The starting design was a 71-residue helical minibinder that laid its second helix, and the loop after it, against a helical face of the insect chemosensory protein CSP1. Every structure and outcome described here was computed, and nothing was measured.

The target sequence: MRLIFYSFLIYLAIADERYTTKYDNIDIDAVISTERLLQNYIKCLLDLVVCTEEGSELKKNMPDAIQNDCSKCSDKQKEGSDKLILYLINNKPEYWQLLEEKYDPTGENTKKFIEFKRMMTERTAMYATVSK

The starting binder: QQQQQENAEKFRQAYEQIMKKLRQAPPEELKKIRRELVIAALLYGFDFEEQEEYKDEFYDVYDEVARRRAQ

Co-folded model of the target and the binder:
């Protein structure tokens, strides 16, 4: 009975834990459009530089964003991480390759993300063709 | 301005050394050397998209990787 109760309490604590929203106001569009700013975040995520407070929070969220569909993220954090990941895959594959080696070494989550986005793109393109 | 020029020259020197290694490397070393190149670009604040002089050669190194990710 004690082990079952203890396990239940741990489960509830984990399920309720979420990342801070203090940095939800990061303008991800500005980050991806400003190469110097993007590079600073990439260097932080790769442990090449000391992170800012904002970068440290992003780095803490990154494993969950990639591996667990951002289950502990706010809606804004999930939207921002998805936008960043998609931008890197499509426009900065050299940066994504380094992040994938650190955060998705099997490549399985990256493959799922790409497949999902490809499916969404094909559906959008098919819809646009029908509308013509 | 002077710092930007110094960083650009330092990157050019690093780029030349790394590309020499890459062209001579056995297949099993290519991933490691490509990583070295990207890290150098990050450290010197170099953006290949804005530097036509290096753009085609750099992205040829990553072309197969990019195509796999896009497919």
């Amino acid at each position: 009975m004690r082990l079952i109760f203890y396990s239940f309490l741990i489960y509830l604590a984990i399920a309720d834990e979420r990342y801070t929203t203090k940095y939800d106001n990061i303008d991800i569009d500005a980050v991806i459009s400003t190469e110097r700013l993007l590079q600073n975040y990439i260097k932080c995520l790769l442990d090449l530089v000391v992170c800012t407070e904002e970068g440290s929070e992003l780095k803490k969220n990154m494993p969950d964003a990639i591996q667990n569909d951002c289950s502990k993220c706010s809606d804004k954090q999930k939207e921002g991480s998805d936008k960043l990941i998609l931008y890197l895959i499509n426009n900065k594959p050299e940066y994504w390759q380094l992040l994938e080696e650190k955060y998705d070494p099997t490549g399985e989550n990256t493959k799922k993300f790409i497949e999902f986005k490809r499916m969404m793109t094909e559906r959008t393109a098919m819809y646009a063709t029908v509308s013509k | 301005q002077q710092q930007q020029q110094e960083n650009a020259e330092k990157f050019r020197q690093a780029y030349e050394q790394i590309m020499k290694k890459l062209r001579q490397a056995p297949p099993e070393e290519l991933k490691k050397i490509r990583r070295e190149l990207v890290i150098a670009a990050l450290l010197y604040g170099f953006d290949f998209e804005e530097q036509e002089e290096y753009k085609d050669e750099f992205y040829d190194v990553y072309d197969e990787v990019a195509r796999r990710r896009a497919q």

At the center, binder Leu42 nestled among the target's Gln39, Ile42, Lys43 and Tyr95, while binder Val38 rested on target Glu94, Tyr95 and Leu98, and binder Ile39 on target Leu48. The binder's Lys31 and Arg35 formed salt bridges with target Glu101, and its Phe58 and Tyr62 leaned on target Glu94. In the loop, the backbone of Phe46 hydrogen-bonded to target Gln39, and Asp47 paired with target Lys92 while lying near the like-charged target Glu35.

Each mutant was built from the best design so far, the incumbent, and compared with it. Substitutions always refer to the binder.

With Leu42→Gly + Ala66→Phe + Gln71→Asp, binding would probably have been badly compromised. No reliable complex emerged. Positions 66 and 71 had made no lasting contact, so suspicion fell on glycine, which removed the central side chain and also tends to destabilize helices.

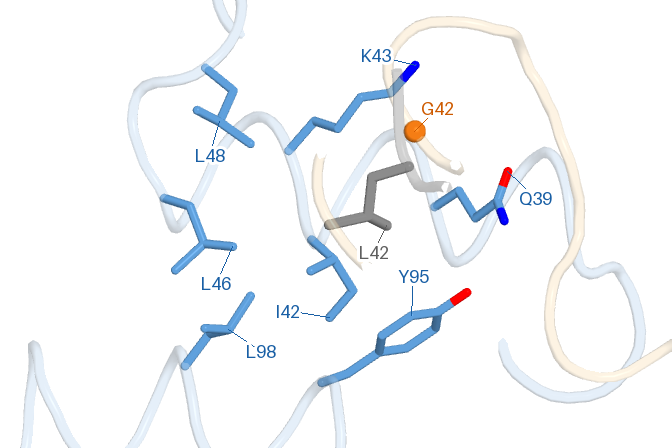
Leu42→Gly overlaid on the incumbent's pose near target Gln39, Ile42, Lys43 and Tyr95, with the old side chain gray, the new one orange and target residues blue. These views use one predicted model apiece and draw its polar contacts as dashes; the text counts only contacts that most of the models share.

Judged against the incumbent, the Val38→Ile + Leu42→Asp + Val65→Phe mutant had a far looser predicted hold. Its placement was uncertain. Aspartate put a charge where leucine had met target Ile42 and Tyr95, plausibly a costly burial, though the other substitutions could have contributed.

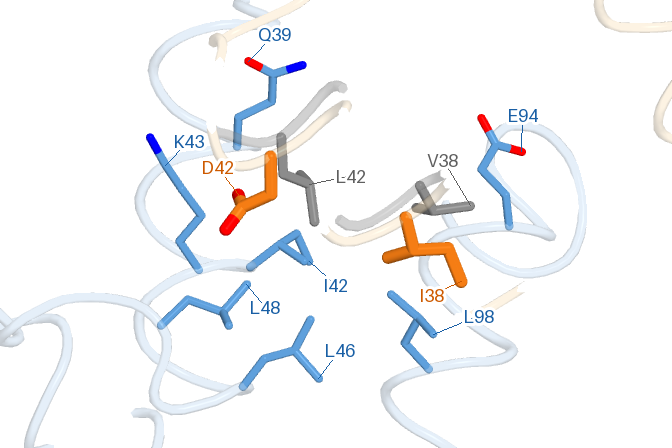
Leu42→Asp and Val38→Ile overlaid on the incumbent's pose, with target Ile42, Lys43, Glu94 and Leu98.

Once Lys31→Ser + Leu42→Phe + Phe46→Ser + Asp47→Glu was in the sequence, computed affinity was much lower. The model could not settle on a pose. Serine was too short and uncharged to replace the salt bridge to target Glu101, and phenylalanine may have crowded the central site, but all four positions had touched the target and blame could not be divided.

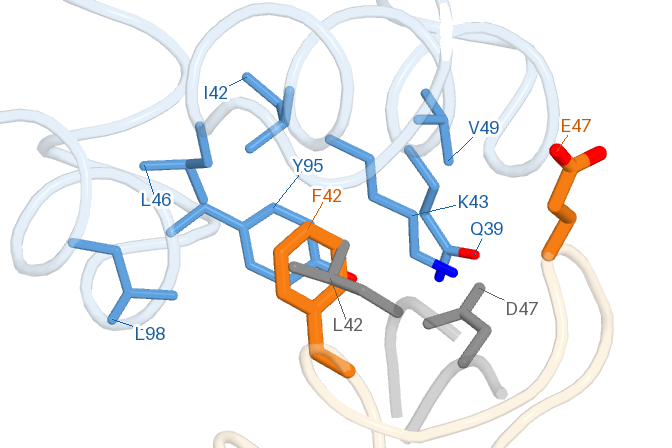
Leu42→Phe and Asp47→Glu, with target Gln39, Ile42, Lys43 and Tyr95.

Once Phe46→Ile + Glu49→Asp + Tyr59→His was introduced, the design became a tighter binder in prediction, and the new incumbent. Glu49 had only grazed target Lys92, whereas the shorter Asp49 formed a salt bridge with it, despite also approaching target Glu94. Ile46 kept the backbone hydrogen bond to target Gln39, and His59 lost tyrosine's faint contact with target Glu94. The new bridge was the likeliest benefit, though it was not tested alone.

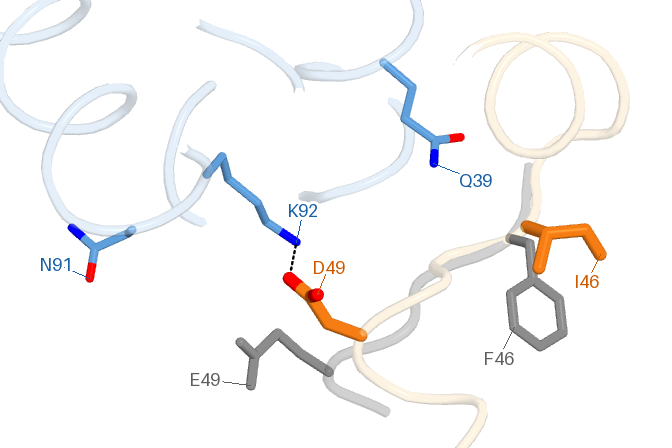
Glu49→Asp and Phe46→Ile beside target Gln39, Asn91 and Lys92.

The predicted outcome of Arg34→Ile + Arg35→Lys + Val38→Ile + Leu42→Phe was a large loss of binding. No trustworthy pose remained. Lysine kept the charge that had paired Arg35 with target Glu101, but with less reach, and larger side chains at 38 and 42 may together have overfilled the interface.

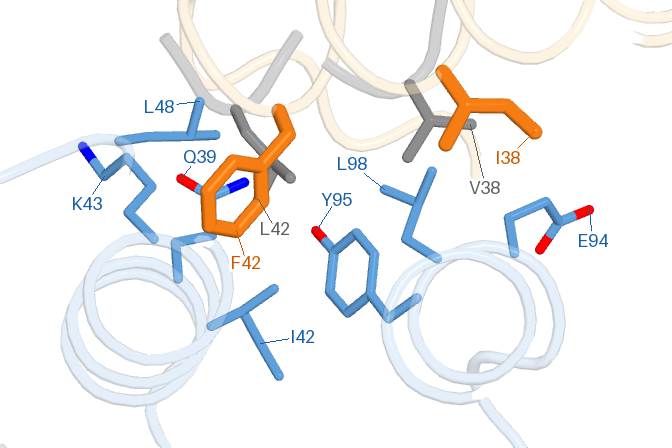
Leu42→Phe and Val38→Ile overlaid on the incumbent's pose, with target Ile42, Glu94, Tyr95 and Leu98.

With Pro27→Leu + Phe48→Leu, binding would probably have been improved, and this mutant became the incumbent. Neither position touched the target consistently before or after, so the contacts offered no explanation. An effect on the binder's own helix or loop was possible.

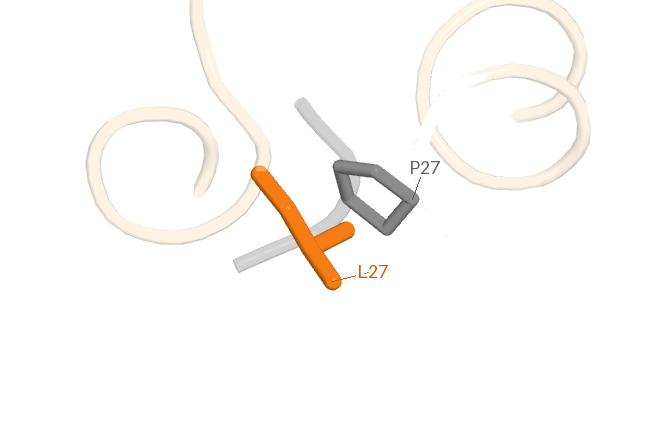
Pro27→Leu, with no target residue near enough to draw.

Against that incumbent, the Val38→Ile + Leu43→Phe + Ile46→Pro + Asp47→Glu mutant's modelled hold was far looser. It had no dependable pose. Binder Leu43 had been lying against target Leu48, and a ring may have fitted poorly there. Proline, which restricts the backbone and lacks an amide hydrogen, could also have disturbed the loop's bond to target Gln39.

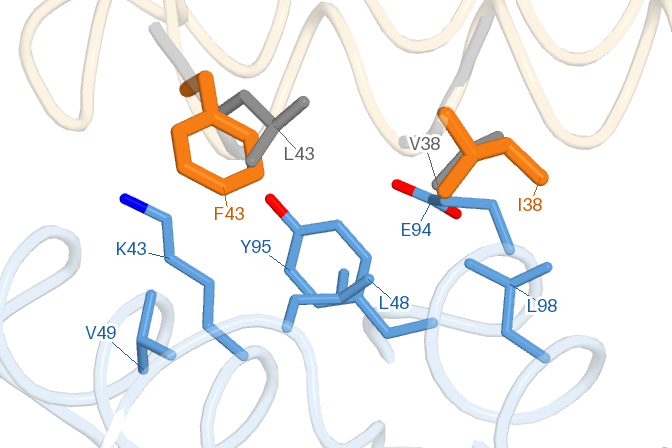
Val38→Ile and Leu43→Phe near target Leu48, Glu94, Tyr95 and Leu98.

With Leu43→Met + Gly45→Ala + Ile46→Val + Asp49→Asn in the sequence, expected affinity was much lower. These looked like mild changes, yet the complex could not be placed reliably. Asparagine removed the charge that had paired with target Lys92, and alanine may have resisted a loop shape that glycine allowed.

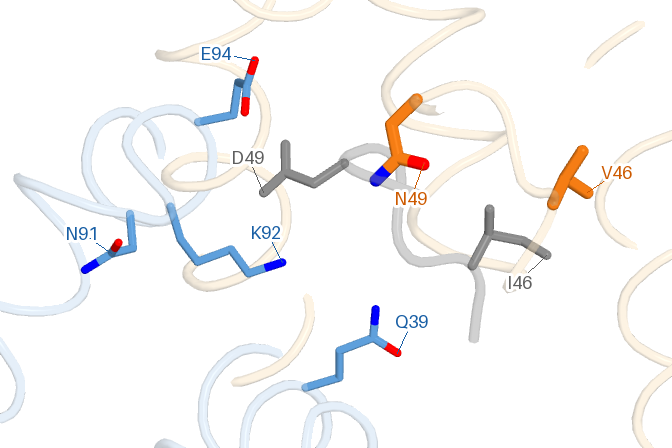
Asp49→Asn and Ile46→Val overlaid on the incumbent's pose, with target Gln39, Lys92 and Glu94.

After Ile39→Leu + Leu43→Ser + Ile46→Phe + Asp47→Glu, the design was predicted to be a much weaker binder. Its position was again unresolved. Binder Ile39 had touched target Leu48 and Leu98, with binder Leu43 also covering the former, so the mutant may have eroded that hydrophobic patch while shifting the acid that faced target Lys92.

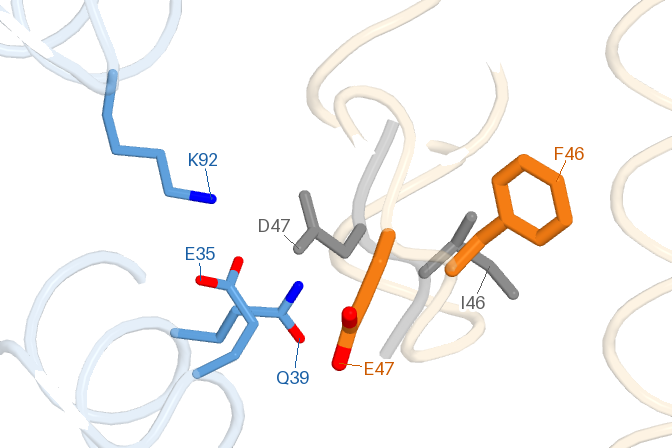
Asp47→Glu and Ile46→Phe beside target Glu35, Gln39 and Lys92.

The computed outcome of Val38→Ile + Ile39→Leu was a large loss of binding. This time the pose survived. Ile38 kept valine's partners, while Leu39 held on to target Leu98 but lost target Leu48. Binder Asp49 also ceased to crowd target Glu94. Such modest shifts hardly explained the drop, which suggested that exact shape mattered at one or both positions.

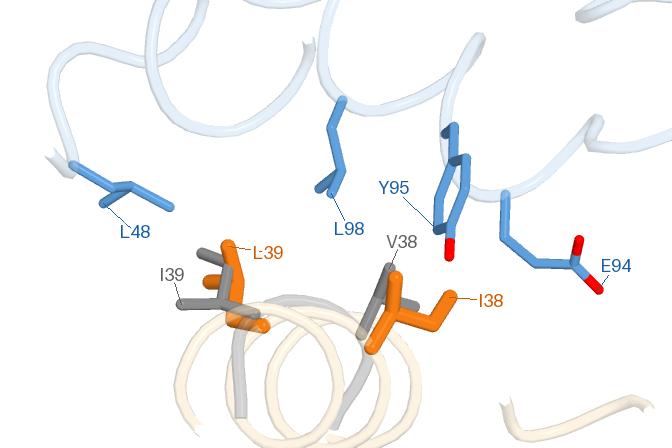
Val38→Ile and Ile39→Leu against target Leu48, Glu94, Tyr95 and Leu98.

With Ile39→Tyr + Ala41→Ser + Leu42→Lys + Ile46→Val, binding would probably have been severely compromised. No convincing pose was found. Lysine brought a positive charge to a site bordered by target Lys43, and tyrosine added bulk beside the target's leucines, either of which could have disrupted packing.

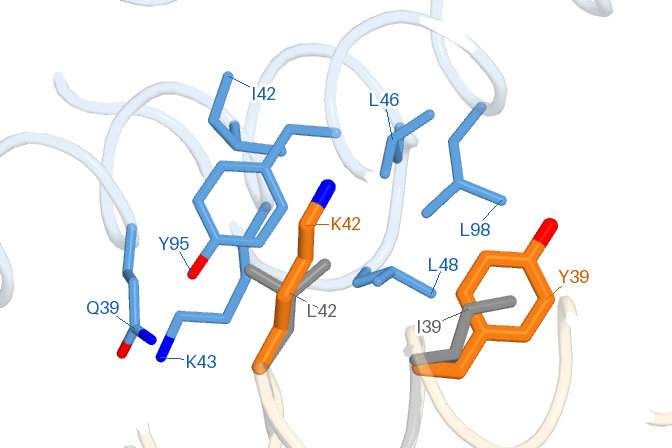
Leu42→Lys and Ile39→Tyr overlaid on the incumbent's pose, with target Ile42, Lys43, Leu48 and Leu98.

Relative to the incumbent, the Asp47→Ser + Asp49→Glu mutant had a looser predicted hold. Ser47 still touched target Glu35, now without a clash of charges, and Glu49 made no lasting contact. Both salt bridges to target Lys92 were gone, which apparently outweighed the relief from repulsion.

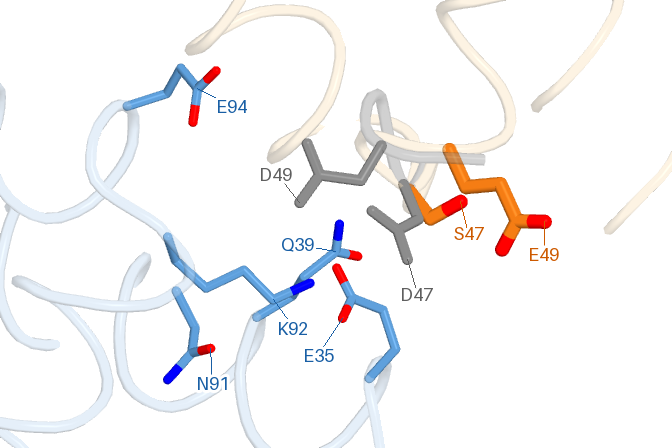
Asp47→Ser and Asp49→Glu near target Glu35, Lys92 and Glu94.

Once Ala41→Asn + Leu42→Lys was in place, modelled affinity was far lower. The binder had no well-defined position. Ala41 had merely brushed target Gln39, so the more likely cause was the exchange of the central leucine for a charged side chain.

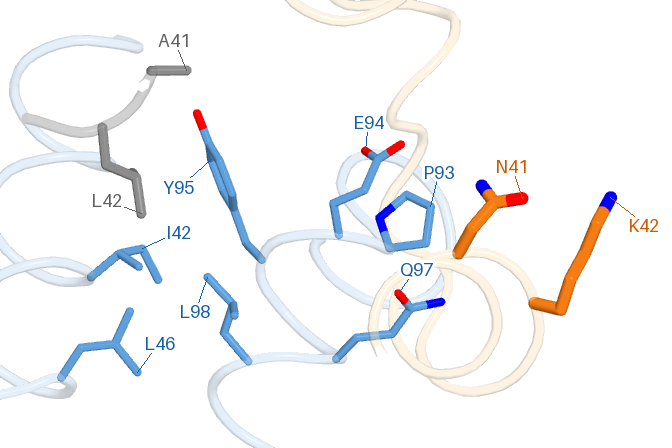
Leu42→Lys and Ala41→Asn overlaid on the incumbent's pose, with target Ile42, Leu46, Tyr95 and Leu98.

With Gln1→Ser + Arg12→Lys + Glu52→Pro + Asp60→Arg introduced, the design was predicted to bind more tightly and took over as incumbent. None of these positions contacted the target steadily, before or after. Binder Asp49 no longer sat close to target Glu94, perhaps a small help, but the same relief had accompanied the loss with Val38→Ile + Ile39→Leu. The gain remained largely unexplained.

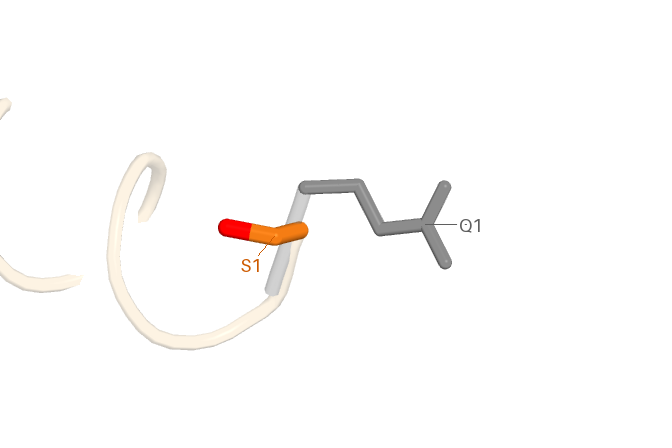
Gln1→Ser, with no target residue within drawing range.

The expected outcome of Leu48→Phe + Asp49→Glu was a large loss of binding. Binder Leu48 had come to graze target Glu94, and phenylalanine gave that up, although binder Phe58 now leaned there. Glu49 lost the bridge to target Lys92 and lay near target Glu94 instead. One extra methylene had seemingly traded attraction for repulsion, though the change at 48 may have shared the blame.

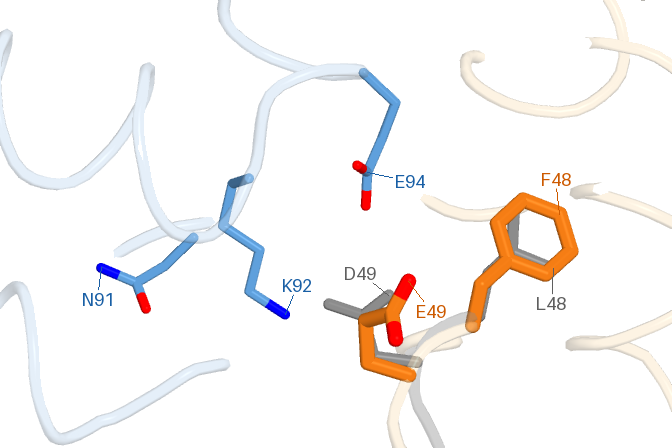
Asp49→Glu and Leu48→Phe beside target Asn91, Lys92 and Glu94.

With Glu16→Ala + Leu43→Ile, binding would probably have been about the same, and the incumbent stayed. Position 16 made no steady contact. By now binder Leu43 only skimmed target Lys43 and Leu48, and isoleucine kept just the first of these, consistent with a peripheral site that tolerated a similar hydrophobe.

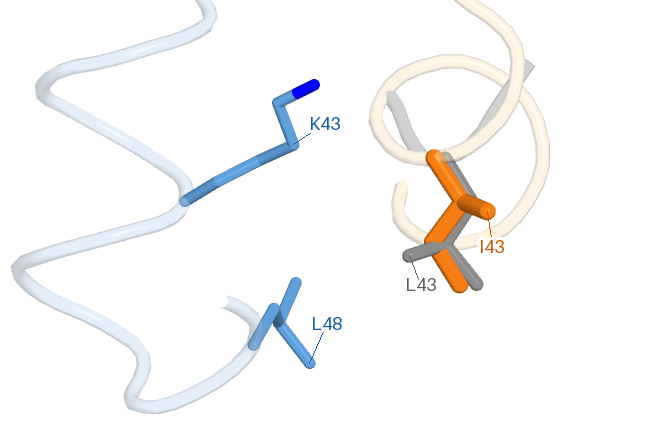
Leu43→Ile next to target Lys43 and Leu48.

Judged against the incumbent, the Ile39→Gly + Asp47→Arg + Asp49→Glu mutant's predicted hold was far looser. No credible pose resulted. Glycine removed the side chain that had met target Leu98. Arginine might have suited target Glu35, but it also set a positive charge against target Lys92, whose other partner was altered at the same time.

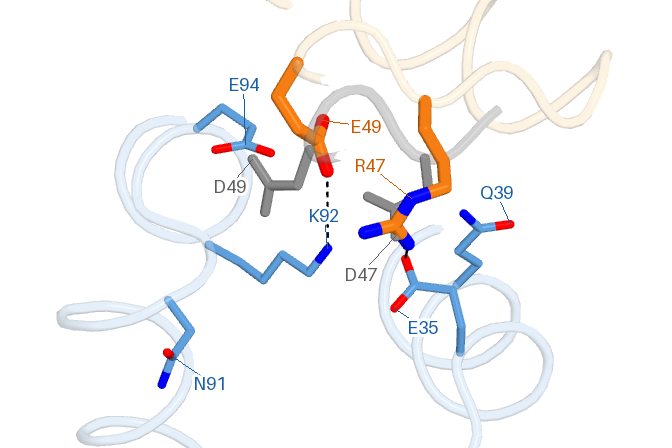
Asp47→Arg and Asp49→Glu near target Glu35, Lys92 and Glu94.

Once Ser1→Asn + Gln17→Glu + Leu43→Glu + Ile46→Leu was in the sequence, computed affinity was much lower. Positions 1 and 17 stayed out of contact, and Leu46 preserved the backbone bond to target Gln39. Glu43 only brushed target Lys43, forming no salt bridge, and no longer reached target Leu48. Elsewhere, binder Ile39 slipped off target Leu98 and binder Asp49 again neared target Glu94, hinting at a less favorable seating overall.

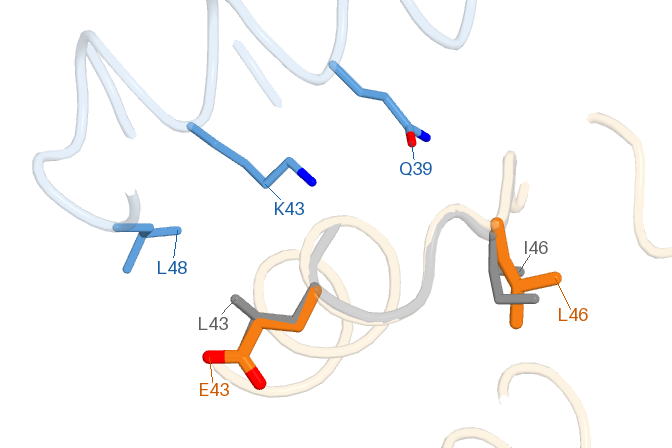
Ile46→Leu and Leu43→Glu with target Gln39, Lys43 and Leu48.

After Ala41→His + Leu42→Lys + Leu43→Thr + Asp49→Glu, the design became a much weaker binder in the model. It could not be docked with any certainty. Both the central leucine and an aspartate paired with target Lys92 had been replaced, and either change could have been responsible.

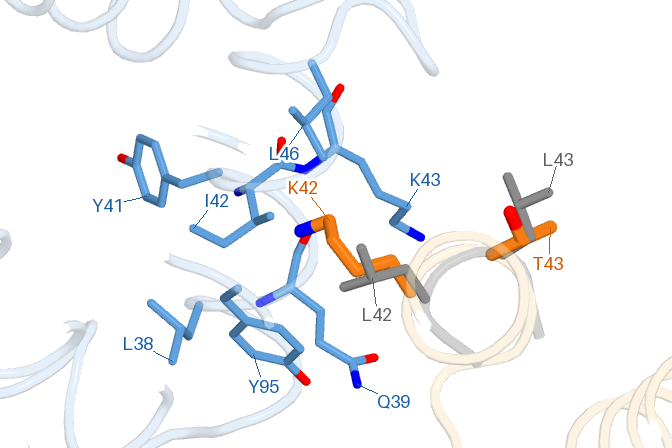
Leu42→Lys and Leu43→Thr overlaid on the incumbent's pose, with target Gln39, Ile42, Lys43 and Tyr95.

The best design was therefore the incumbent that combined Phe46→Ile + Glu49→Asp + Tyr59→His, then Pro27→Leu + Phe48→Leu, then Gln1→Ser + Arg12→Lys + Glu52→Pro + Asp60→Arg. It was predicted to bind far better than the start, with a confidently modelled interface in which His59 now hydrogen-bonded to target Glu94.

Its sequence: SQQQQENAEKFKQAYEQIMKKLRQAPLEELKKIRRELVIAALLYGIDLDEQPEYKDEFHRVYDEVARRRAQ

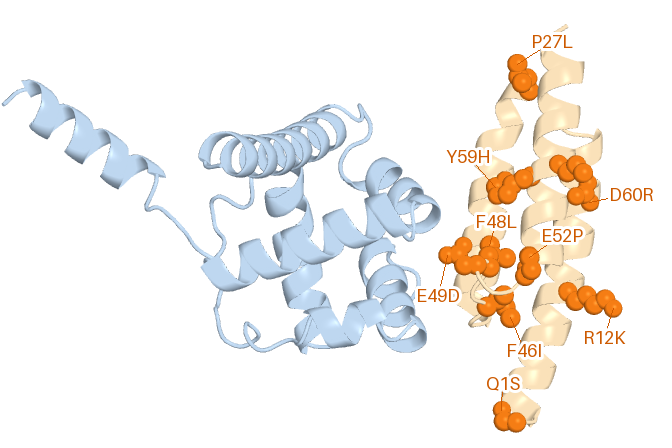
The whole final complex, with the target pale blue, the binder pale orange and side chains that differ from the start shown as orange spheres.

For this face of CSP1, the predictions favored a compact aliphatic core on the binder: Leu42 among target Gln39, Ile42, Lys43 and Tyr95, Val38 against target Glu94, Tyr95 and Leu98, and Ile39 on target Leu98. Every mutant that altered one of these fared far worse, although none changed it alone. Around that core they favored Arg35 reaching target Glu101, a backbone hydrogen bond from position 46 to target Gln39, and short acids at 47 and 49 pairing with target Lys92. Position 43 accepted leucine or isoleucine.

The models argued against glycine, a ring or a charge at 42, against reshaping 38 and 39 even conservatively, and against lengthening, neutralizing or reversing the two aspartates. They favored keeping the core intact and placing the loop's negative charge where it met target Lys92 without crowding target Glu94.